The target was human interferon beta.

Target sequence: MSYNLLGFLQRSSNFQCQKLLWQLNGRLEYCLKDRMNFDIPEEIKQLQQFQKEDAALTIYEMLQNIFAIFRQDSSSTGWNETIVENLLANVYHQINHLKTVLEEKLEKEDFTRGKLMSSLHLKRYYGRILHYLKAKEYSHCAWTIVRVEILRNFYFINRLTGYLRN

Starting minibinder sequence: MSYEEKLKKALKQVDKIQEAIQKGASKEELIEMLMELPRILGLKSLEKPIEEMRKNLKEDTMDAIFDIFGKIVEAIHKLWEKDEENKQ

Structure prediction before any mutation:
């Protein structure tokens, strides 16, 4: 699969995931006191100079963690289980598309040294999100805050997706 | 207006947009609701792009709405940080 086709599929998936996330319930106004800064890594917020491989690997790692987050207990929210299942299915499919392309490219190219540090920063970031959910006992407000953080993730994933296309 | 007051007002408007999306609101309705957020947040750079969307609806308008919303979420996070600093 080419990076151009991967980019097209990723863009479509990003749109569907954002739509699904916006359909989940949660009044932010009532959850303000549970707000948390998860400190999204600065390299994710950068707008410039991603190579296609770096962008694809970053998206892949972010989606794996988003998948892991939404498998946690969200029963307190009253969220429509079908919407959550559709979100997980979309994310899972894109993880597999990215994996297929990355496994092909990584076998032909040496793994870059910089990716290890970015992977560590992302692991710690998502660890903070998972710890927060656990510390808040998976409450509806904690999930409402996390949902907005994941919408923020997809904003950056959309920008990363742009680097997959020529 | 204090950072907390701006934050509460912005989050209330986001909640209204969220409810509208859930009820199947049209692109036109969502654009009208979006117009309030740059005004609340003081983001004059977003007022003109939103006005252009309102005047010239296109098939990719929902992608543009989500992109603007991402910028608004980033602005809300900055306001979030300012409010946290002031609660020392």
């Amino acid at each position: 699969m080419s990076y151009n086709l991967l980019g097209f599929l990723q863009r479509s998936s990003n749109f569907q995931c954002q739509k699904l996330l916006w359909q989940l319930n949660g009044r932010l106004e009532y959850c303000l006191k549970d707000r948390m800064n998860f400190d999204i890594p600065e390299e994710i917020k950068q707008l410039q100079q991603f190579q296609k491989e770096d962008a694809a690997l970053t998206i892949y790692e972010m989606l794996q963690n988003i998948f892991a987050i939404f498998r946690q207990d969200s029963s307190s929210t009253g969220w429509n289980e079908t919407i959550v299942e559709n979100l997980l299915a979309n994310v899972y499919h894109q993880i597999n598309h990215l994996k297929t392309v990355l496994e092909e490219k990584l076998e032909k190219e040496d793994f870059t040294r910089g990716k290890l540090m970015s992977s560590l920063h992302l692991k710690r970031y998502y660890g903070r999100i998972l710890h927060y959910l656990k510390a808040k006992e998976y409450s509806h407000c904690a999930w409402t805050i996390v949902r907005v953080e994941i919408l923020r993730n997809f904003y950056f994933i959309n920008r990363l997706t742009g680097y997959l296309r020529n | 207006m204090s950072y907390e007051e701006k934050l509460k007002k912005a989050l209330k408007q986001v909640d209204k947009i969220q409810e509208a999306i859930q009820k199947g609101a049209s692109k036109e309705e969502l654009i009208e609701m979006l117009m309030e957020l740059p005004r609340i947040l003081g983001l004059k750079s977003l007022e003109k792009p939103i006005e252009e969307m309102r005047k010239n609806l296109k098939e990719d308008t929902m992608d543009a709405i989500f992109d603007i919303f991402g910028k608004i979420v980033e602005a809300i996070h900055k306001l979030w940080e300012k409010d946290e600093e002031n609660k020392q």

All structures and effects on binding described here were computed rather than measured, and they may be mistaken.

## Design 1: p.Asp67Glu

Lengthening an acidic side chain in the binder's fourth helix, by p.Asp67Glu, left the modelled interface essentially unchanged. Asp67 only grazed target Tyr155, and glutamate did no more despite its extra methylene. Elsewhere, binder Glu19 lost its salt bridge to target Arg27, and binder Phe66 its contact with target Lys19. The starting sequence remained the running best.

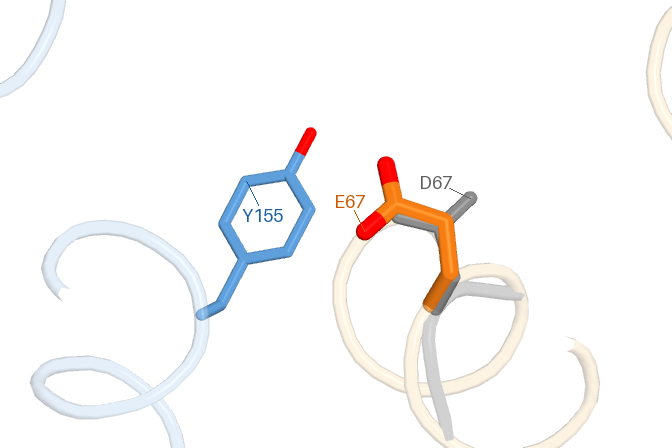
The p.Asp67Glu replacement beside target Tyr155, with the old side chain in gray, the new one in orange and the target in blue. In every panel, a dashed line is a polar contact in that particular model; the text follows the consensus of the predictions, so the two can differ.

## Design 2: p.Met62Trp

With p.Met62Trp, also in helix 4, the modelled interface neither improved nor deteriorated appreciably. Methionine and tryptophan both lay against target Phe15, suggesting that a flexible nonpolar chain served this ring as well as an aromatic partner did. A new salt bridge from binder Lys12 to target Glu29 brought no net benefit, and Met62 stayed.

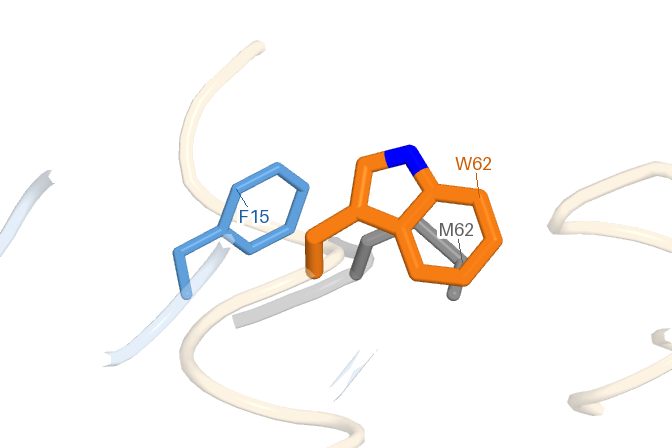
The p.Met62Trp replacement beside target Phe15.

## Design 3: p.Phe69Leu

The helix 4 replacement p.Phe69Leu improved the modelled interface greatly. Phenylalanine had rested against target Trp22, and leucine preserved that contact. Binder Val73, a helical turn away, now reached Trp22 too, while binder Glu74 lost its close packing against target Arg152. The smaller, branched leucine may have let the helix fit more snugly around the indole ring, although these modest shifts did not fully explain so large a gain. This design became the running best.

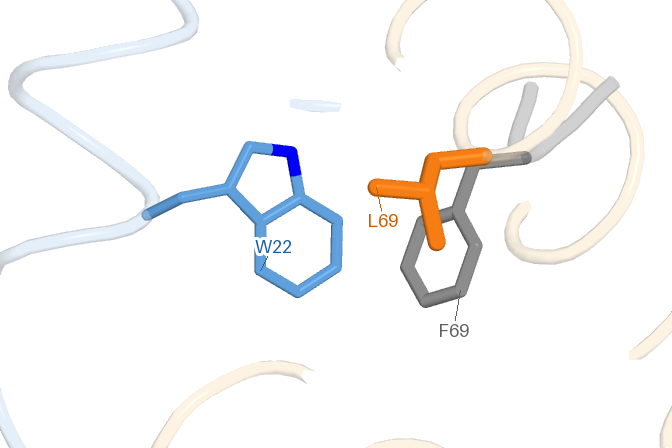
The p.Phe69Leu replacement beside target Trp22.

## Design 4: p.His77Asp

The modelled interface deteriorated sharply with p.His77Asp, further along helix 4. Histidine had touched target Asn37 and Arg152, whereas aspartate left both for a salt bridge and a backbone hydrogen bond with target Arg35. More distant contacts also disappeared, including that of binder Asp63 with target Phe15. A short carboxylate, costly to strip of water, was probably a poor substitute for a ring lying against Arg152, even with a new ion pair. The replacement was discarded.

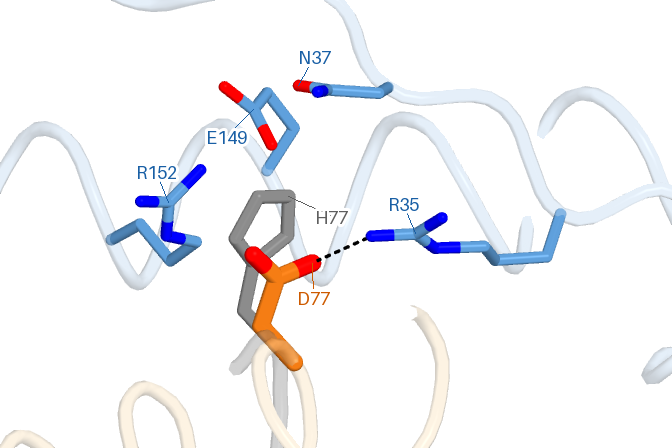
The p.His77Asp replacement among target Arg35, Asn37, Glu149 and Arg152.

## Design 5: p.Asp83Gln

Near the end of helix 4, p.Asp83Gln made the modelled interface deteriorate slightly. The salt bridge from aspartate to target Arg35 became a hydrogen bond from a neutral amide, so the cost plausibly reflected lost charge attraction. Binder Trp80 also parted from target Ile145, and binder Glu81 lost its hydrogen bond to target Asn37. Asp83 was retained.

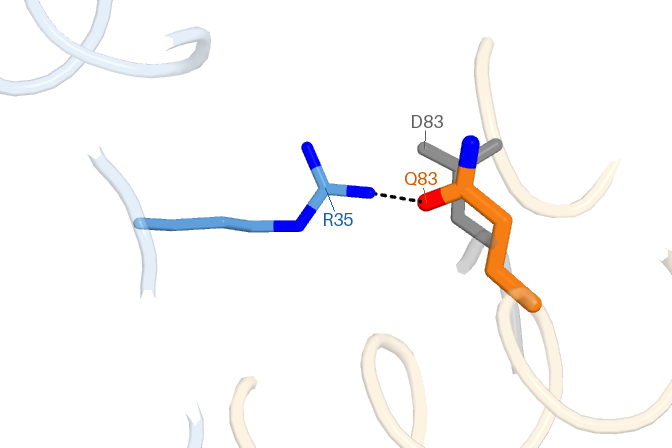
The p.Asp83Gln replacement beside target Arg35.

## Design 6: p.Lys71Phe

After p.Lys71Phe in helix 4, the modelled interface was much as before. Lysine already leaned on target Tyr155, and phenylalanine took over the same contact. The methylene groups of lysine may have supplied all the nonpolar surface that this tyrosine could use. The running best kept Lys71.

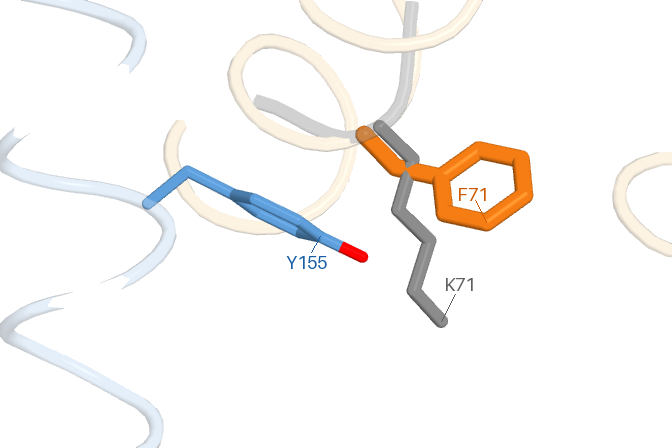
The p.Lys71Phe replacement beside target Tyr155.

## Design 7: p.Trp80Arg

Exchanging an indole for a positive charge in helix 4, p.Trp80Arg made no appreciable difference to the modelled interface. Tryptophan had contacted target Leu32, Arg35 and Ile145. Arginine instead lay along target Met36 and hydrogen-bonded to the backbone of target Asp34. One set of interactions apparently compensated for the other, and the replacement was not carried forward.

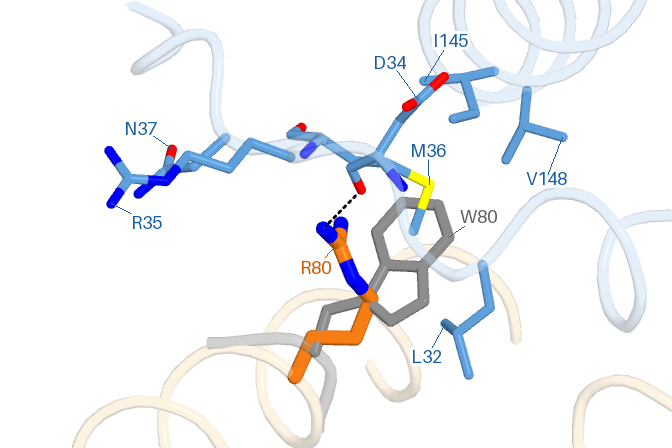
The p.Trp80Arg replacement among target Leu32, Asp34, Arg35, Met36, Asn37, Ile145 and Val148.

## Design 8: p.His77Leu

The modelled interface held steady under p.His77Leu. Leucine gave up histidine's contact with target Asn37, but stayed against target Arg152 and reached target Val148. Binder Val73 gained contact with target Leu151, while binder Asp83 and Glu84 lost their salt bridges to target Arg35. Set beside the aspartate result, this suggested that position 77 needed enough bulk to cover Arg152 more than it needed the imidazole itself. His77 remained.

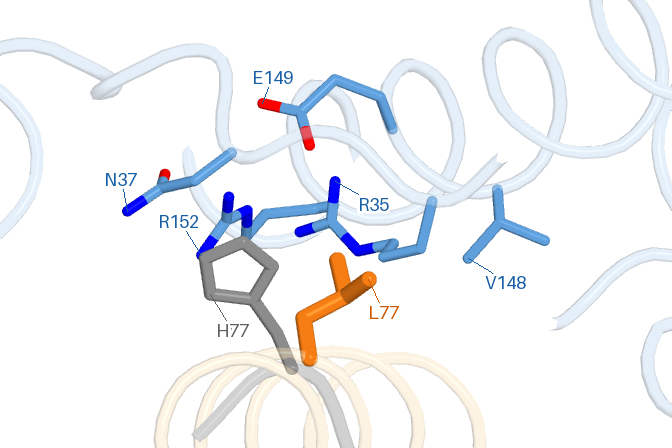
The p.His77Leu replacement among target Arg35, Asn37, Val148, Glu149 and Arg152.

## Design 9: p.Asp15Tyr

When p.Asp15Tyr was introduced into the binder's first helix, the modelled interface deteriorated. Aspartate had nestled against target Arg27 and Leu28 and hydrogen-bonded to the backbone of Leu28 and Glu29, despite the nearby negative charge of Glu29. Tyrosine touched target Gly26 and Arg27 but made no such bonds. A short carboxylate is well suited to accepting hydrogen bonds from backbone amides, and losing these probably outweighed any relief from repulsion. The design was set aside.

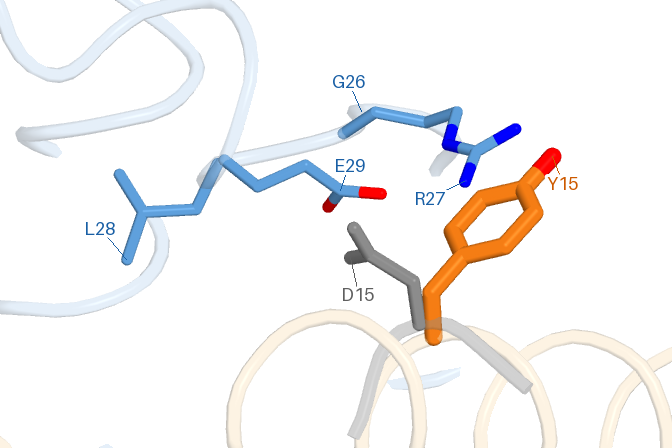
The p.Asp15Tyr replacement beside target Gly26, Arg27, Leu28 and Glu29.

## Design 10: p.Val73Ile

Adding a single carbon in helix 4 through p.Val73Ile improved the modelled interface. Isoleucine kept valine's contacts with target Trp22 and Arg152 and extended to target Leu151. It seemed to fill spare hydrophobic space while preserving valine's branched shape. Binder Trp80 lost touch with target Ile145, but the balance was favorable, and the design, carrying Leu69 and Ile73, became the running best.

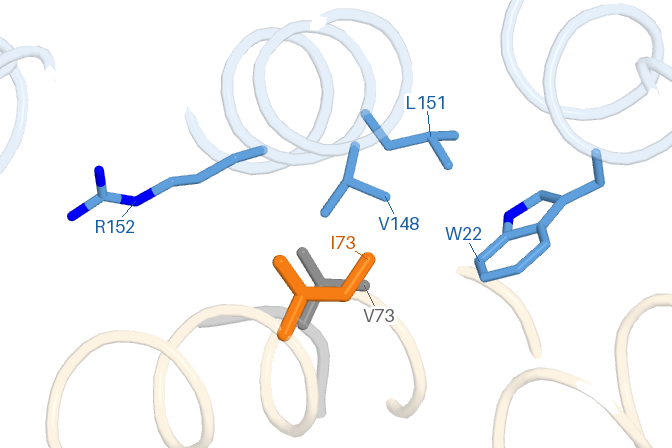
The p.Val73Ile replacement among target Trp22, Val148, Leu151 and Arg152.

## Design 11: p.Val14Tyr and p.Asp15Gln

Made together in helix 1, p.Val14Tyr and p.Asp15Gln caused the modelled interface to deteriorate. Tyrosine met target Trp22, as valine had. Glutamine stayed against target Arg27 but lacked aspartate's hydrogen bonds to the backbone of target Leu28 and Glu29, and binder Leu7 and Lys8 came away from target Leu32. The missing bonds echoed design 9, although the effect could not be separated from that of the bulkier residue at position 14. Neither replacement was kept.

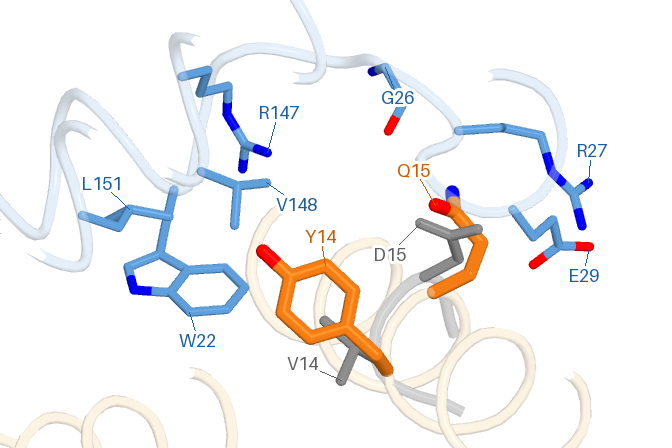
The p.Val14Tyr and p.Asp15Gln replacements among target Trp22, Gly26, Arg27, Glu29, Arg147, Val148 and Leu151.

## Design 12: p.Trp80Phe

The modelled interface was no better and no worse with p.Trp80Phe. In the running best, tryptophan lay against target Arg35, and the smaller ring kept this contact while adding target Met36 and Asn37. As with arginine earlier, different contacts gave a similar result, pointing to a permissive site. Trp80 stayed in place.

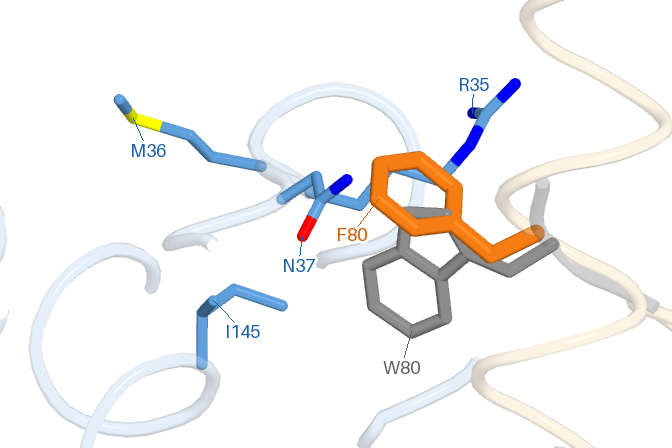
The p.Trp80Phe replacement among target Arg35, Met36, Asn37 and Ile145.

## Design 13: p.Leu7Phe

Early in helix 1, p.Leu7Phe left the modelled interface about level with the running best. Leucine had touched target Leu32, and phenylalanine reached target Arg35 as well. Binder Asp83 and Glu84, however, lost their salt bridges to that arginine, which may have offset the added packing. The replacement was not adopted.

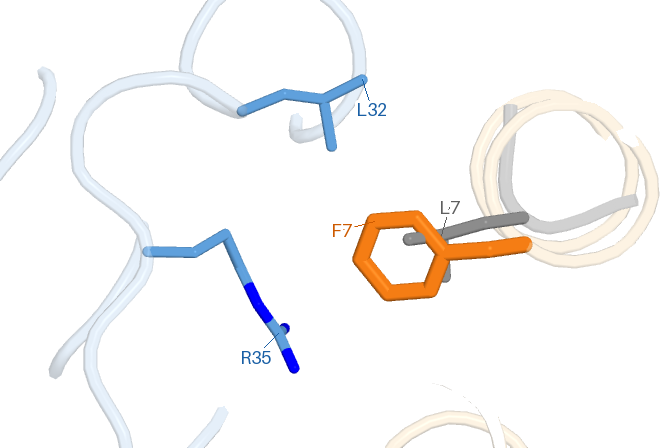
The p.Leu7Phe replacement beside target Leu32 and Arg35.

## Design 14: p.Lys71Ile

The replacement p.Lys71Ile had little effect on the modelled interface. Isoleucine sat against target Tyr155, just as lysine and phenylalanine had. Charged, aromatic and branched aliphatic side chains thus fared alike, implying that this contact was not chemically selective. Lys71 was again retained.

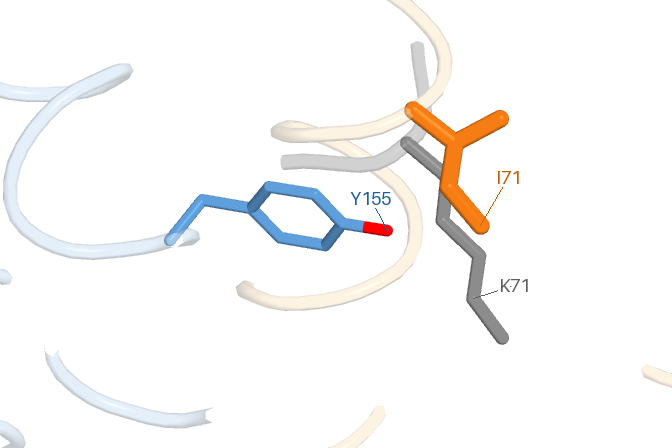
The p.Lys71Ile replacement beside target Tyr155.

## Design 15: p.Leu11Ala and p.Lys58Asn

With p.Leu11Ala in helix 1 and p.Lys58Asn in a binder loop, the modelled interface improved slightly. Alanine kept leucine's contacts with target Leu28 and Leu32 and added target Glu29, while neither residue at position 58 made lasting contact with the target. Binder Leu7 reached target Arg35, binder Lys8 met target Glu29, and binder Trp80 hydrogen-bonded to the backbone of target Met36, although binder Glu84 lost its salt bridge to Arg35. The smaller side chain may have let helix 1 settle closer, but neither replacement was tested alone. Both entered the running best.

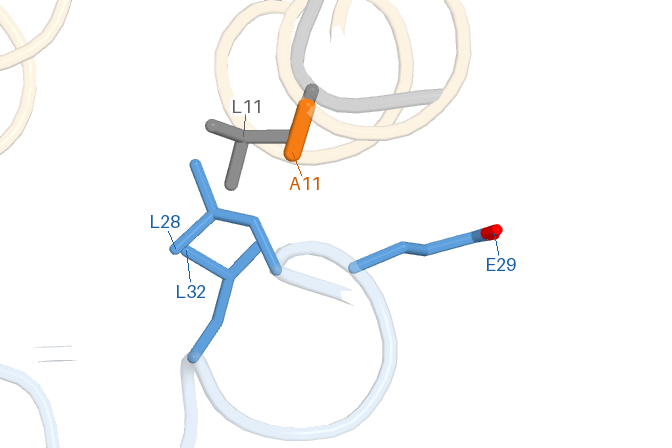
The p.Leu11Ala replacement beside target Leu28, Glu29 and Leu32.

## The resulting binder

Design 15 was the best overall. It combined p.Leu11Ala, p.Lys58Asn, p.Phe69Leu and p.Val73Ile, and its confidently modelled interface was greatly improved over the start.

Final sequence: MSYEEKLKKAAKQVDKIQEAIQKGASKEELIEMLMELPRILGLKSLEKPIEEMRKNLNEDTMDAIFDILGKIIEAIHKLWEKDEENKQ

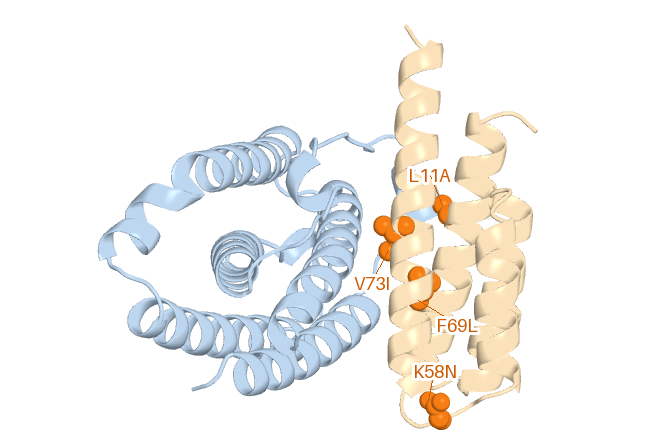
The whole final complex, with interferon beta in pale blue, the binder in pale orange and the side chains that differ from the start as orange spheres.

## What the predictions favored

The predictions favored a close nonpolar fit around target Trp22, which was surrounded by binder Val14, Gln18, Ile21, Phe66, Leu69 and Ile73. The clearest gains came from branched aliphatic side chains there: leucine rather than phenylalanine at position 69, and isoleucine rather than valine at position 73, where it reached target Leu151. Alanine sufficed at position 11, though its small gain was shared with p.Lys58Asn.

Around this core, the models preferred aspartate at binder position 15, bonded to the backbone of target Leu28 and Glu29, and histidine or leucine at position 77, against target Arg152. They mildly preferred aspartate to glutamine at position 83, opposite target Arg35. Binder Gln18 and Gln22 also hydrogen-bonded to the target backbone, and binder Glu74 paired with target Arg152, but these positions were never varied.

Binder positions 7, 62, 67, 71 and 80 accepted the alternatives tried without benefit, and introducing a larger aromatic side chain never gave a better design. The changes to avoid, on these predictions, were placing aspartate at position 77, even for a new salt bridge, and giving up the backbone hydrogen bonds of Asp15, even to remove a nearby like charge.